Design review of a minibinder against a Bradyrhizobium ester cyclase

The starting design was a 64-residue minibinder that laid its first two helices against a mostly helical patch of an ester cyclase from an unclassified Bradyrhizobium. Nothing was tested at the bench: all structures and effects on binding are computed predictions.

Target sequence: MSEDNKSVVGRWFKEFWGNPWNPRIINELATADIVVHYPMHEPKRGRTAVLSFMTEFREAFPDLNFWGVGDLIAEGDYVVGRWEGGGTHTGPAFSDFRLGSIPAASGRKMKFAGTTVLRLQQGRIAEELGQEDALSAMLQLGLIRLPEAIEAQGRPGGPLPSGWNNMPGSPEAGR

Starting design: DAEKLFMKLVKRAERNPKKADEYLAAMEVLMENQIEKAKENGDSPEQREYYKKIWDALKKYFGR

The two are predicted to dock like this:
């Protein structure tokens, strides 16, 4: 039972999330009311919503690929897997991120990792609930920025500009 | 909405022949789901065959 559930999840990771994409696997391996939720996105409920999401994601990132890292862990109806992946944004604008949209063909690349807990029901995936490294993905795609470092802010111009002692530099240098 | 997604996939298969098989696979998934729902709702075999005829015609349109 645990080994059968690992096999289902392994095929799902490879064929639905991998490259090339096999859309057909969703009817074989997912329940009709499947929930997929990765926090960078809103939850997707039902096969149609999941298929729509993956279609849009792969249109925006045509080289999208995710793969498993290490062994799957299973107990009861649950399987846990670690993964890595990403893609390059060479397609249309993509607006499914909770933090905002990226404009068409930004050229930005993302590579990040995560851990996903899947619940199976009678050999089919009913829930796919992930915790991805959204910080890395969102920084790489330009949807968030790091705050300015305190050391870069804390110095009033580093050593006083030569202008300070003869007033060529205003205290507002860099206005 | 399955119908909106289906029509979107048709347009994409027309515009991107290199990925047409992938889009057709996604369309097949949606059609199979419609047939499954028709069976669950007690629809007749004739109604399910109607969906199959539409899908077969569409495959021929794309050269499959």
């Amino acid at each position: 039972m645990s080994e059968d559930n690992k096999s289902v999840v392994g095929r799902w990771f490879k064929e639905f999330w991998g490259n090339p994409w096999n859309p057909r696997i969703i009817n074989e391996l997912a329940t009709a009311d499947i929930v997929v939720h990765y926090p960078m996105h809103e939850p997707k409920r039902g096969r149609t919503a999941v298929l729509s999401f993956m279609t849009e994601f792969r249109e925006a990132f045509p080289d999208l690929n995710f793969w498993g890292v290490g062994d799957l862990i299973a107990e009861g109806d649950y399987v846990v897997g670690r993964w890595e992946g990403g893609g390059t944004h060479t397609g249309p604008a993509f607006s499914d991120f909770r933090l905002g949209s990226i404009p068409a063909a930004s050229g930005r690349k993302m590579k990040f990792a995560g851990t996903t807990v899947l619940r199976l029901q009678q050999g089919r995936i009913a829930e796919e609930l992930g915790q991805e490294d959204a910080l890395s993905a969102m920084l790489q795609l330009g949807l968030i920025r790091l705050p300015e470092a305190i050391e870069a802010q804390g110095r009033p111009g580093g050593p006083l500009p030569s202008g300070w002692n003869n007033m060529p530099g205003s205290p507002e240098a860099g206005r | 909405d399955a119908e909106k997604l289906f029509m979107k996939l048709v347009k994409r298969a027309e515009r991107n022949p290199k990925k047409a098989d992938e889009y057709l696979a996604a369309m097949e998934v949606l059609m199979e789901n419609q047939i499954e729902k028709a069976k669950e709702n007690g629809d007749s075999p004739e109604q399910r065959e109607y969906y199959k005829k539409i899908w077969d015609a569409l495959k021929k349109y794309f050269g499959r």

On the binder's first helix, Leu5 rested against target Leu51 and Ser52, while Lys8 and Arg12 formed salt bridges with target Glu56. On the second, Glu22, Ala25, Ala26, Val29 and Leu30 covered a surface made of target Trp21, Pro23, Arg24, Ile26, Asn27 and Leu51. Around them, binder Tyr23 hydrogen-bonded to target Glu59, Glu28 paired with target Arg24, and Glu32 and Asn33 hydrogen-bonded to target Asn27, with Asn33 also reaching target Arg47. Each variant was made from, and compared with, the best binder up to that point, called the parent sequence.

1. Replacing Arg12 with Phe was predicted to leave binding about the same. This first-helix position gave up its salt bridge with target Glu56, and the ring lay against target Thr55 and Glu59. Binder Leu9 also met Thr55, so new packing may have offset the lost charge pair.

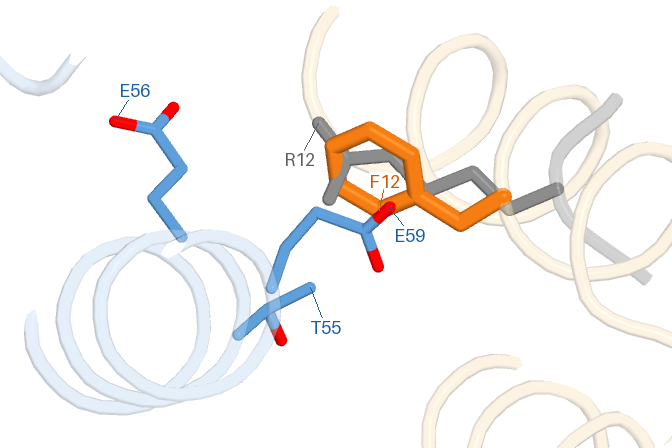
Arg12 to Phe beside target Thr55, Glu56 and Glu59, with the old side chain gray, the new one orange and target residues blue. Here and below, any dashes link polar atoms that lie close in one sampled model; a bond that most other predictions lack is treated as absent in the text.

2. Arg12 to His made no appreciable difference to predicted binding. Histidine stayed against target Glu59 but did not bridge to Glu56, suggesting that this salt bridge was dispensable. The parent sequence kept Arg12.

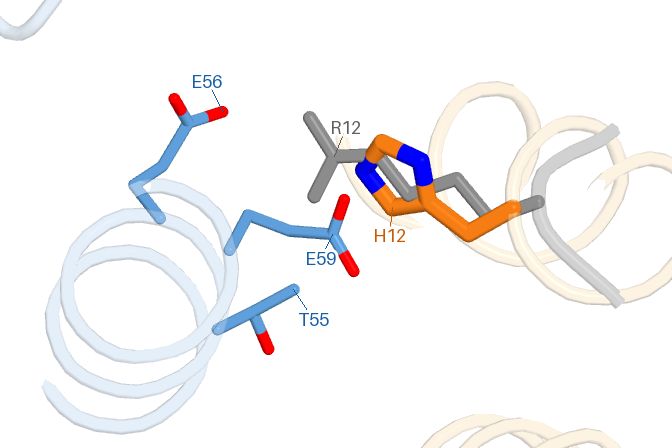
Arg12 to His, with target Thr55, Glu56 and Glu59.

3. Leu5 to Lys, together with Glu32 to Met, was predicted to impair binding. Lys5 touched target Thr48 and Ser52 but no longer the hydrophobic Leu51, and Met32 lacked glutamate's hydrogen bond to target Asn27. The salt bridge from binder Lys8 to target Glu56 and the backbone hydrogen bond between binder Val29 and Asn27 also disappeared. Either replacement could have been responsible, and neither was kept.

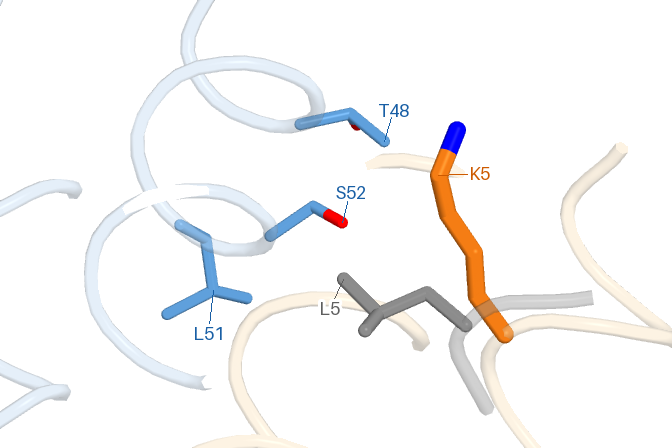
Leu5 to Lys, with target Thr48, Leu51 and Ser52.

4. Val29 to Ala was predicted to improve binding, and this variant became the parent sequence. Midway along the second helix, alanine shed valine's packing against target Arg24, Ile26 and Asn27 but retained the Leu51 contact and the backbone hydrogen bond to Asn27. Binder Ala26 shifted from target Leu51 to Trp21, and binder Glu28 and Asn33 settled against target Arg24 and Arg47, respectively. The smaller side chain probably let the helix seat more comfortably, even though binder Glu32 and Asn33 lost their hydrogen bonds to Asn27.

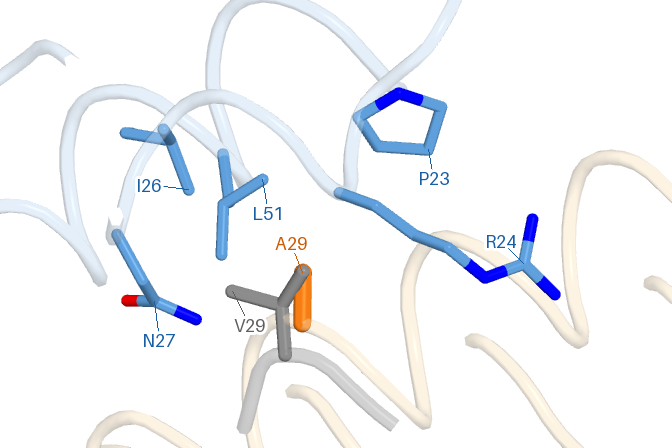
Val29 to Ala, with target Pro23, Arg24, Ile26, Asn27 and Leu51.

5. Ala25 to Ile was predicted to destabilize the complex and was dropped. Isoleucine met target Pro23 and Arg24 just as alanine had, but binder Glu28, a turn away, stopped packing against Arg24. A side chain branched so close to the backbone may have disturbed the local fit.

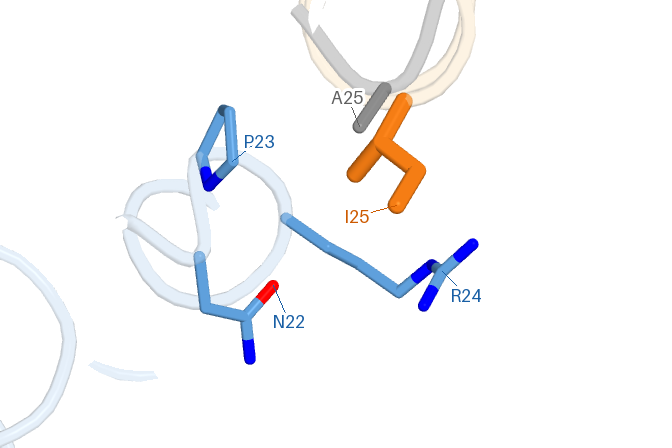
Ala25 to Ile, with target Asn22, Pro23 and Arg24.

6. With Glu32 to Asp, predicted binding was essentially unchanged. In this parent sequence the glutamate only grazed target Asn27, and the shorter acid did likewise, so there was apparently little to lose. Glu32 stayed.

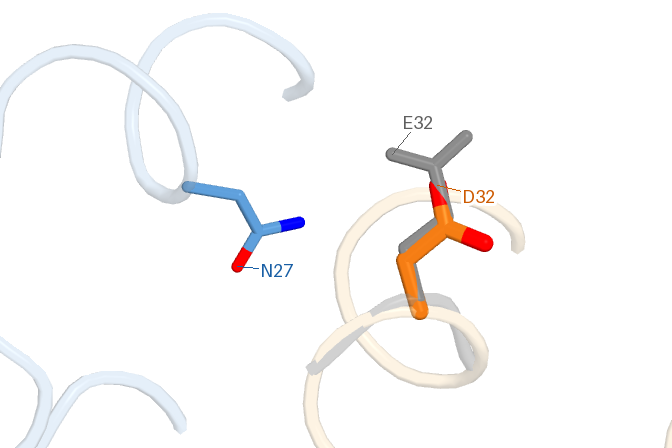
Glu32 to Asp, with target Asn27.

7. Lys19 to Arg was predicted neither to improve nor to impair binding. From the loop between the binder's first two helices, lysine had only brushed target Arg58 and Glu59, whereas arginine hydrogen-bonded to the backbone of Arg58. Such a peripheral bond may be worth little in competition with water, and the replacement was not adopted.

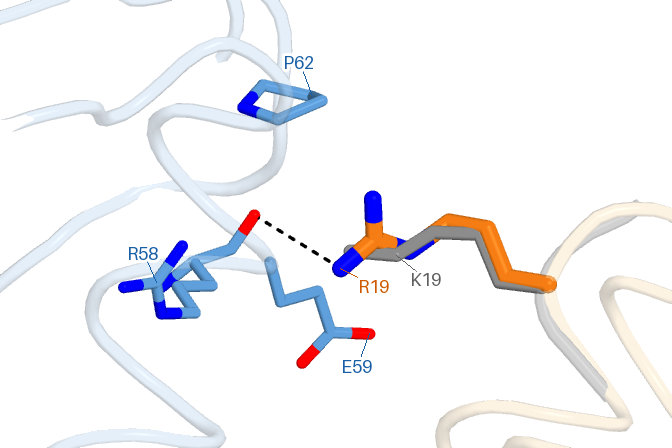
Lys19 to Arg, with target Arg58, Glu59 and Pro62.

8. Ala26 to Val and Asn33 to Asp, made together, were predicted to stabilize the complex, and both entered the parent sequence. Val26 kept alanine's contacts with target Trp21 and Pro23 and extended to Leu51, while Asp33 turned a hydrogen bond with target Arg47 into a salt bridge. Target Glu59 also gained a salt bridge from binder Lys19 and a hydrogen bond from binder Tyr23. Fuller hydrophobic packing and charge pairing were both plausible causes, but their shares could not be separated.

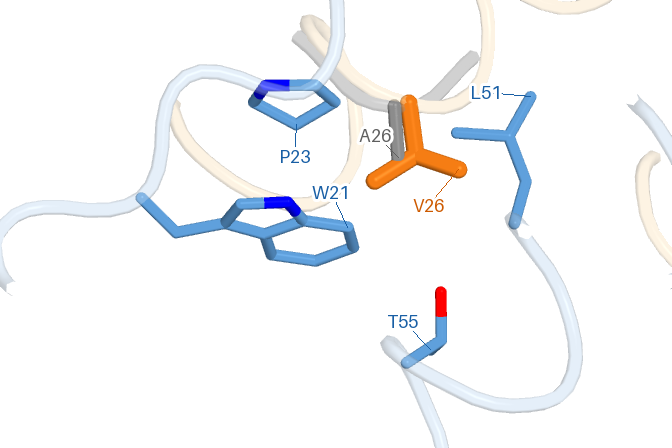
Ala26 to Val, with target Trp21, Pro23, Leu51 and Thr55.

9. Ala25 to Tyr left the predicted stability of the complex much as it was. Tyrosine spread across target Asn22, Pro23 and Arg24 and hydrogen-bonded to Asn22, but binder Glu22 came away from target Trp21, and binder Val26 from target Leu51. The gains and losses may have cancelled. Ala25 remained, although bulk alone now seemed an unlikely explanation for the isoleucine result.

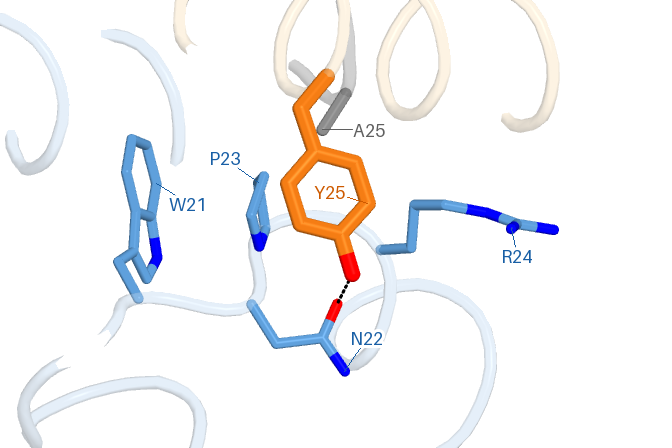
Ala25 to Tyr, with target Trp21, Asn22, Pro23 and Arg24.

10. No real change in binding was predicted for Ala2 to Leu, which was not kept. At the start of the binder's first helix, either side chain only skimmed target Thr48, so the added hydrophobic surface presumably found nowhere to bury itself.

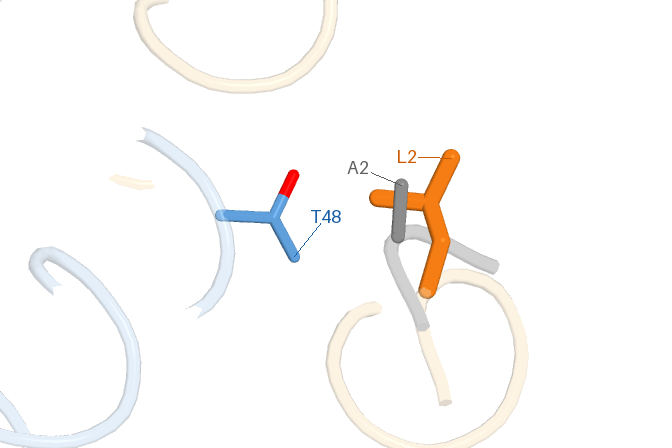
Ala2 to Leu, with target Thr48.

11. Ala29 to Tyr, combined with Glu32 to Gln, was predicted to impair binding severely. Tyr29 lay against target Asn27, Arg47 and Leu51, but lost the Pro23 contact and the backbone hydrogen bond to Asn27, while Gln32 made no lasting contact. Farther off, binder Arg12 and Lys19 lost their salt bridges with target Glu59. The likeliest reading was that the large ring displaced the helix, since position 32 had been marginal, though tyrosine was not tested alone. Both replacements were discarded.

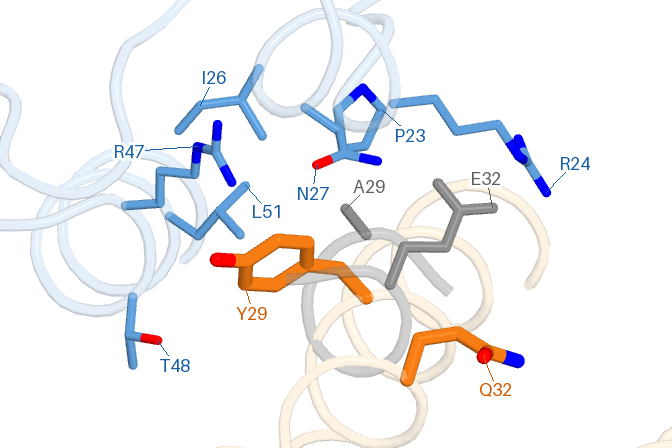
Ala29 to Tyr and Glu32 to Gln, with target Pro23, Arg24, Ile26, Asn27, Arg47, Thr48 and Leu51.

12. The pairing of Lys19 to His with Tyr23 to Ile was predicted to destabilize the complex. Both original residues had engaged target Glu59, lysine through a salt bridge and tyrosine through a hydrogen bond and packing. Neither successor held any steady contact with the target. Depriving that carboxylate of polar partners probably caused the decline, which could not be assigned to either replacement alone, and the parent sequence stood.

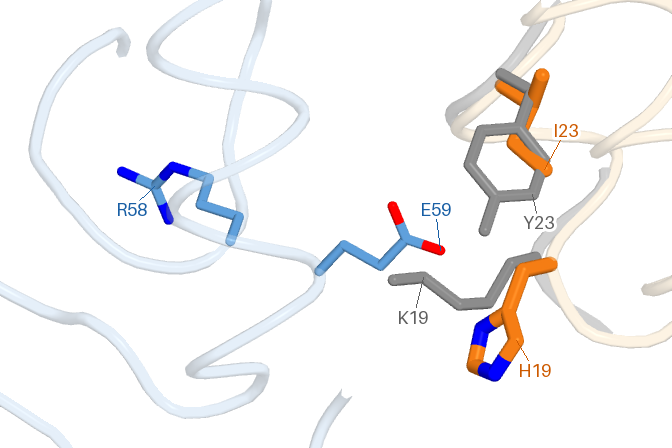
Lys19 to His and Tyr23 to Ile, with target Arg58 and Glu59.

13. Asp33 to Arg was predicted to impair binding and was set aside. The salt bridge with target Arg47 gave way to a close approach of positive charges. Binder Ala29 also lost contact with target Leu51, and binder Lys19 its bridge to target Glu59. Exchanging attraction for repulsion was the simplest explanation.

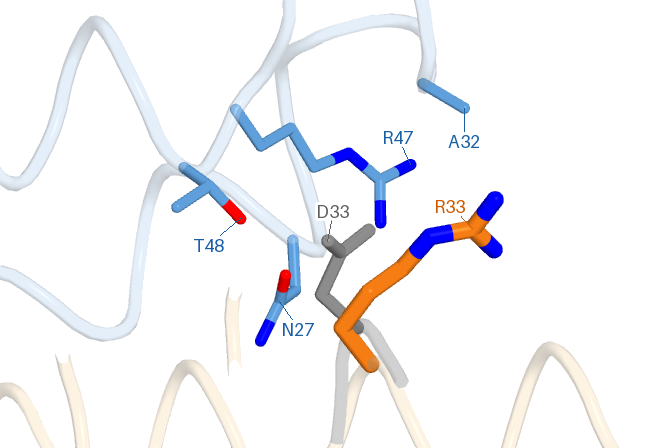
Asp33 to Arg, with target Asn27, Ala32, Arg47 and Thr48.

14. For Glu40 to Arg, predicted binding stayed level with the parent sequence, which was retained. Far along the second helix, glutamate had no persistent target contact, and arginine scarcely reached target Ala32. This charge reversal apparently lay too far from the interface to matter.

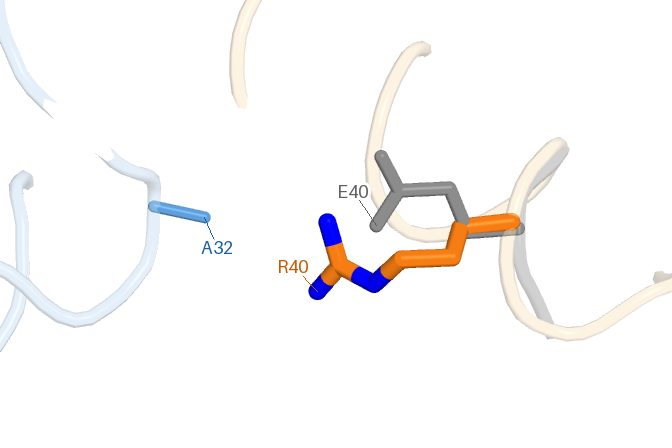
Glu40 to Arg, with target Ala32.

15. Asp33 to Glu was predicted to have little effect on the stability of the complex. The longer acid preserved both the packing and the salt bridge with target Arg47, although binder Ala29 slipped off target Leu51. Set beside the arginine variant, this suggested that charge mattered more than exact length. Asp33 was kept.

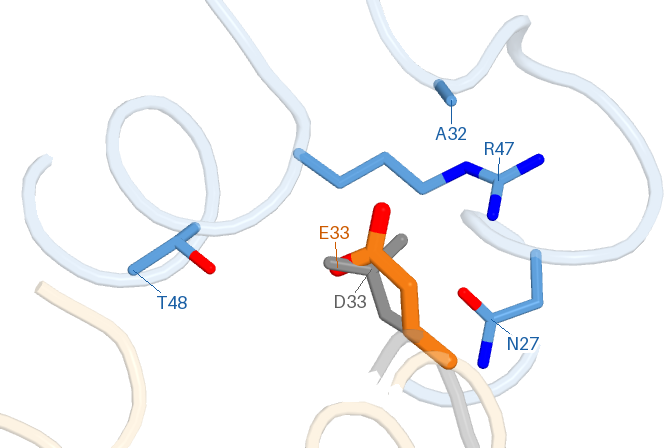
Asp33 to Glu, with target Asn27, Ala32, Arg47 and Thr48.

16. Changing Arg12 to Lys was predicted to be about neutral for binding. In this parent sequence arginine bridged to target Glu56 and Glu59; lysine kept the Glu59 bridge and lay against Thr55. Binder Lys19 lost its own bridge to Glu59, while binder Tyr23 gained contact with Thr55. The rearrangement seemed an even exchange and was not carried forward.

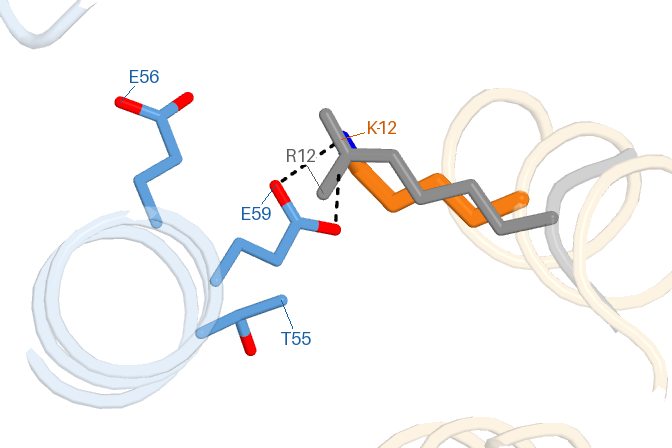
Arg12 to Lys, with target Thr55, Glu56 and Glu59.

17. Asp1 to Tyr with Ala29 to Gly was predicted to destabilize the complex greatly, and neither was kept. The variant could not be placed reliably on the target, so no new contacts could explain the result. Binder Asp1 had hardly reached target Thr48, whereas Ala29 had nestled against target Pro23 and Leu51. Glycine removes that methyl group and tends to weaken helices, making it the stronger suspect, but a role for Tyr1 was not excluded.

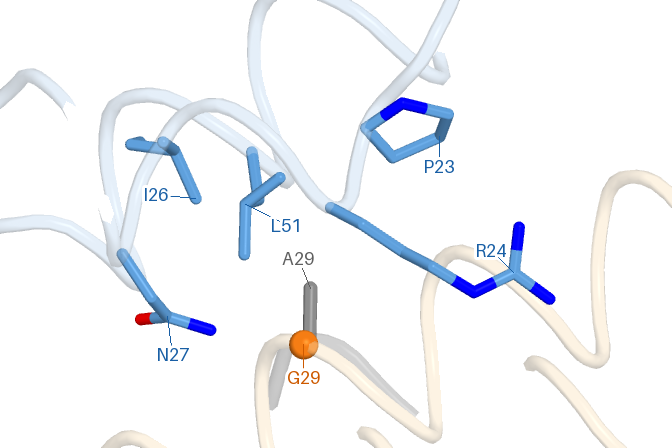
Ala29 to Gly, laid onto the parent sequence's pose, with target Pro23, Arg24, Ile26, Asn27 and Leu51.

18. Arg12 to Asn produced no clear shift in predicted binding and was not adopted. A hydrogen bond to target Glu59 took the place of the salt bridges with Glu56 and Glu59, and binder Lys19 also lost its bridge. As with phenylalanine, histidine and lysine, the result implied that arginine was not essential here.

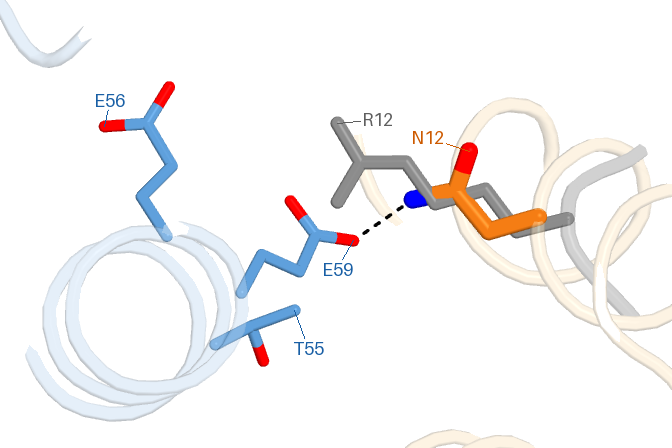
Arg12 to Asn, with target Thr55, Glu56 and Glu59.

19. Glu28 to Ser was predicted to leave binding roughly unaltered. Serine stayed against target Arg24 with a hydrogen bond instead of a salt bridge, and binder Glu32 gained packing against target Asn27. A neutral polar partner for Arg24 appeared sufficient, and the parent sequence kept Glu28.

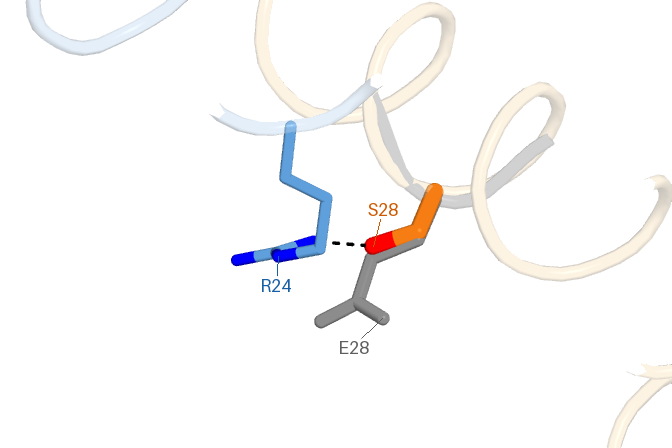
Glu28 to Ser, with target Arg24.

The best design overall was variant 8, carrying Ala26 to Val, Val29 to Ala and Asn33 to Asp. Together these were predicted to improve binding over the starting design, and the interface was modelled with confidence.

Final design: DAEKLFMKLVKRAERNPKKADEYLAVMEALMEDQIEKAKENGDSPEQREYYKKIWDALKKYFGR

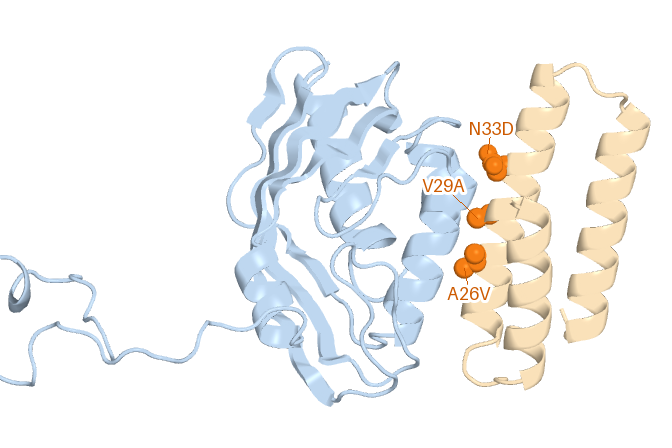
The whole final complex, with the target pale blue, the binder pale orange and the side chains that differ from the start as orange spheres.

The predictions favored a binder whose second helix sat closely over target Trp21, Pro23 and Leu51. Binder position 29 appeared the most demanding: alanine, packed against Pro23 and Leu51 with a backbone hydrogen bond to target Asn27, outperformed valine, and the paired variants containing tyrosine or glycine fared far worse. Valine at 26 and an acid at 33 were favored together, with either aspartate or glutamate suiting target Arg47.

Around that center, the predictions supported keeping hydrophobic Leu5 against target Leu51 and Ser52, and Lys19 and Tyr23 as polar partners of target Glu59. That evidence came from paired replacements, and the Lys19 salt bridge was sometimes lost without penalty. The final salt bridges from binder Lys8 to target Glu56, and from binder Glu36 to target Arg47 and Arg124, were never probed directly. Binder positions 2, 12, 28 and 40 tolerated what was tried and offered no gain. The choices to avoid were a positive charge at 33, isoleucine at 25, removal of the Glu59 partners at 19 and 23 together, and probably either bulk or glycine at 29.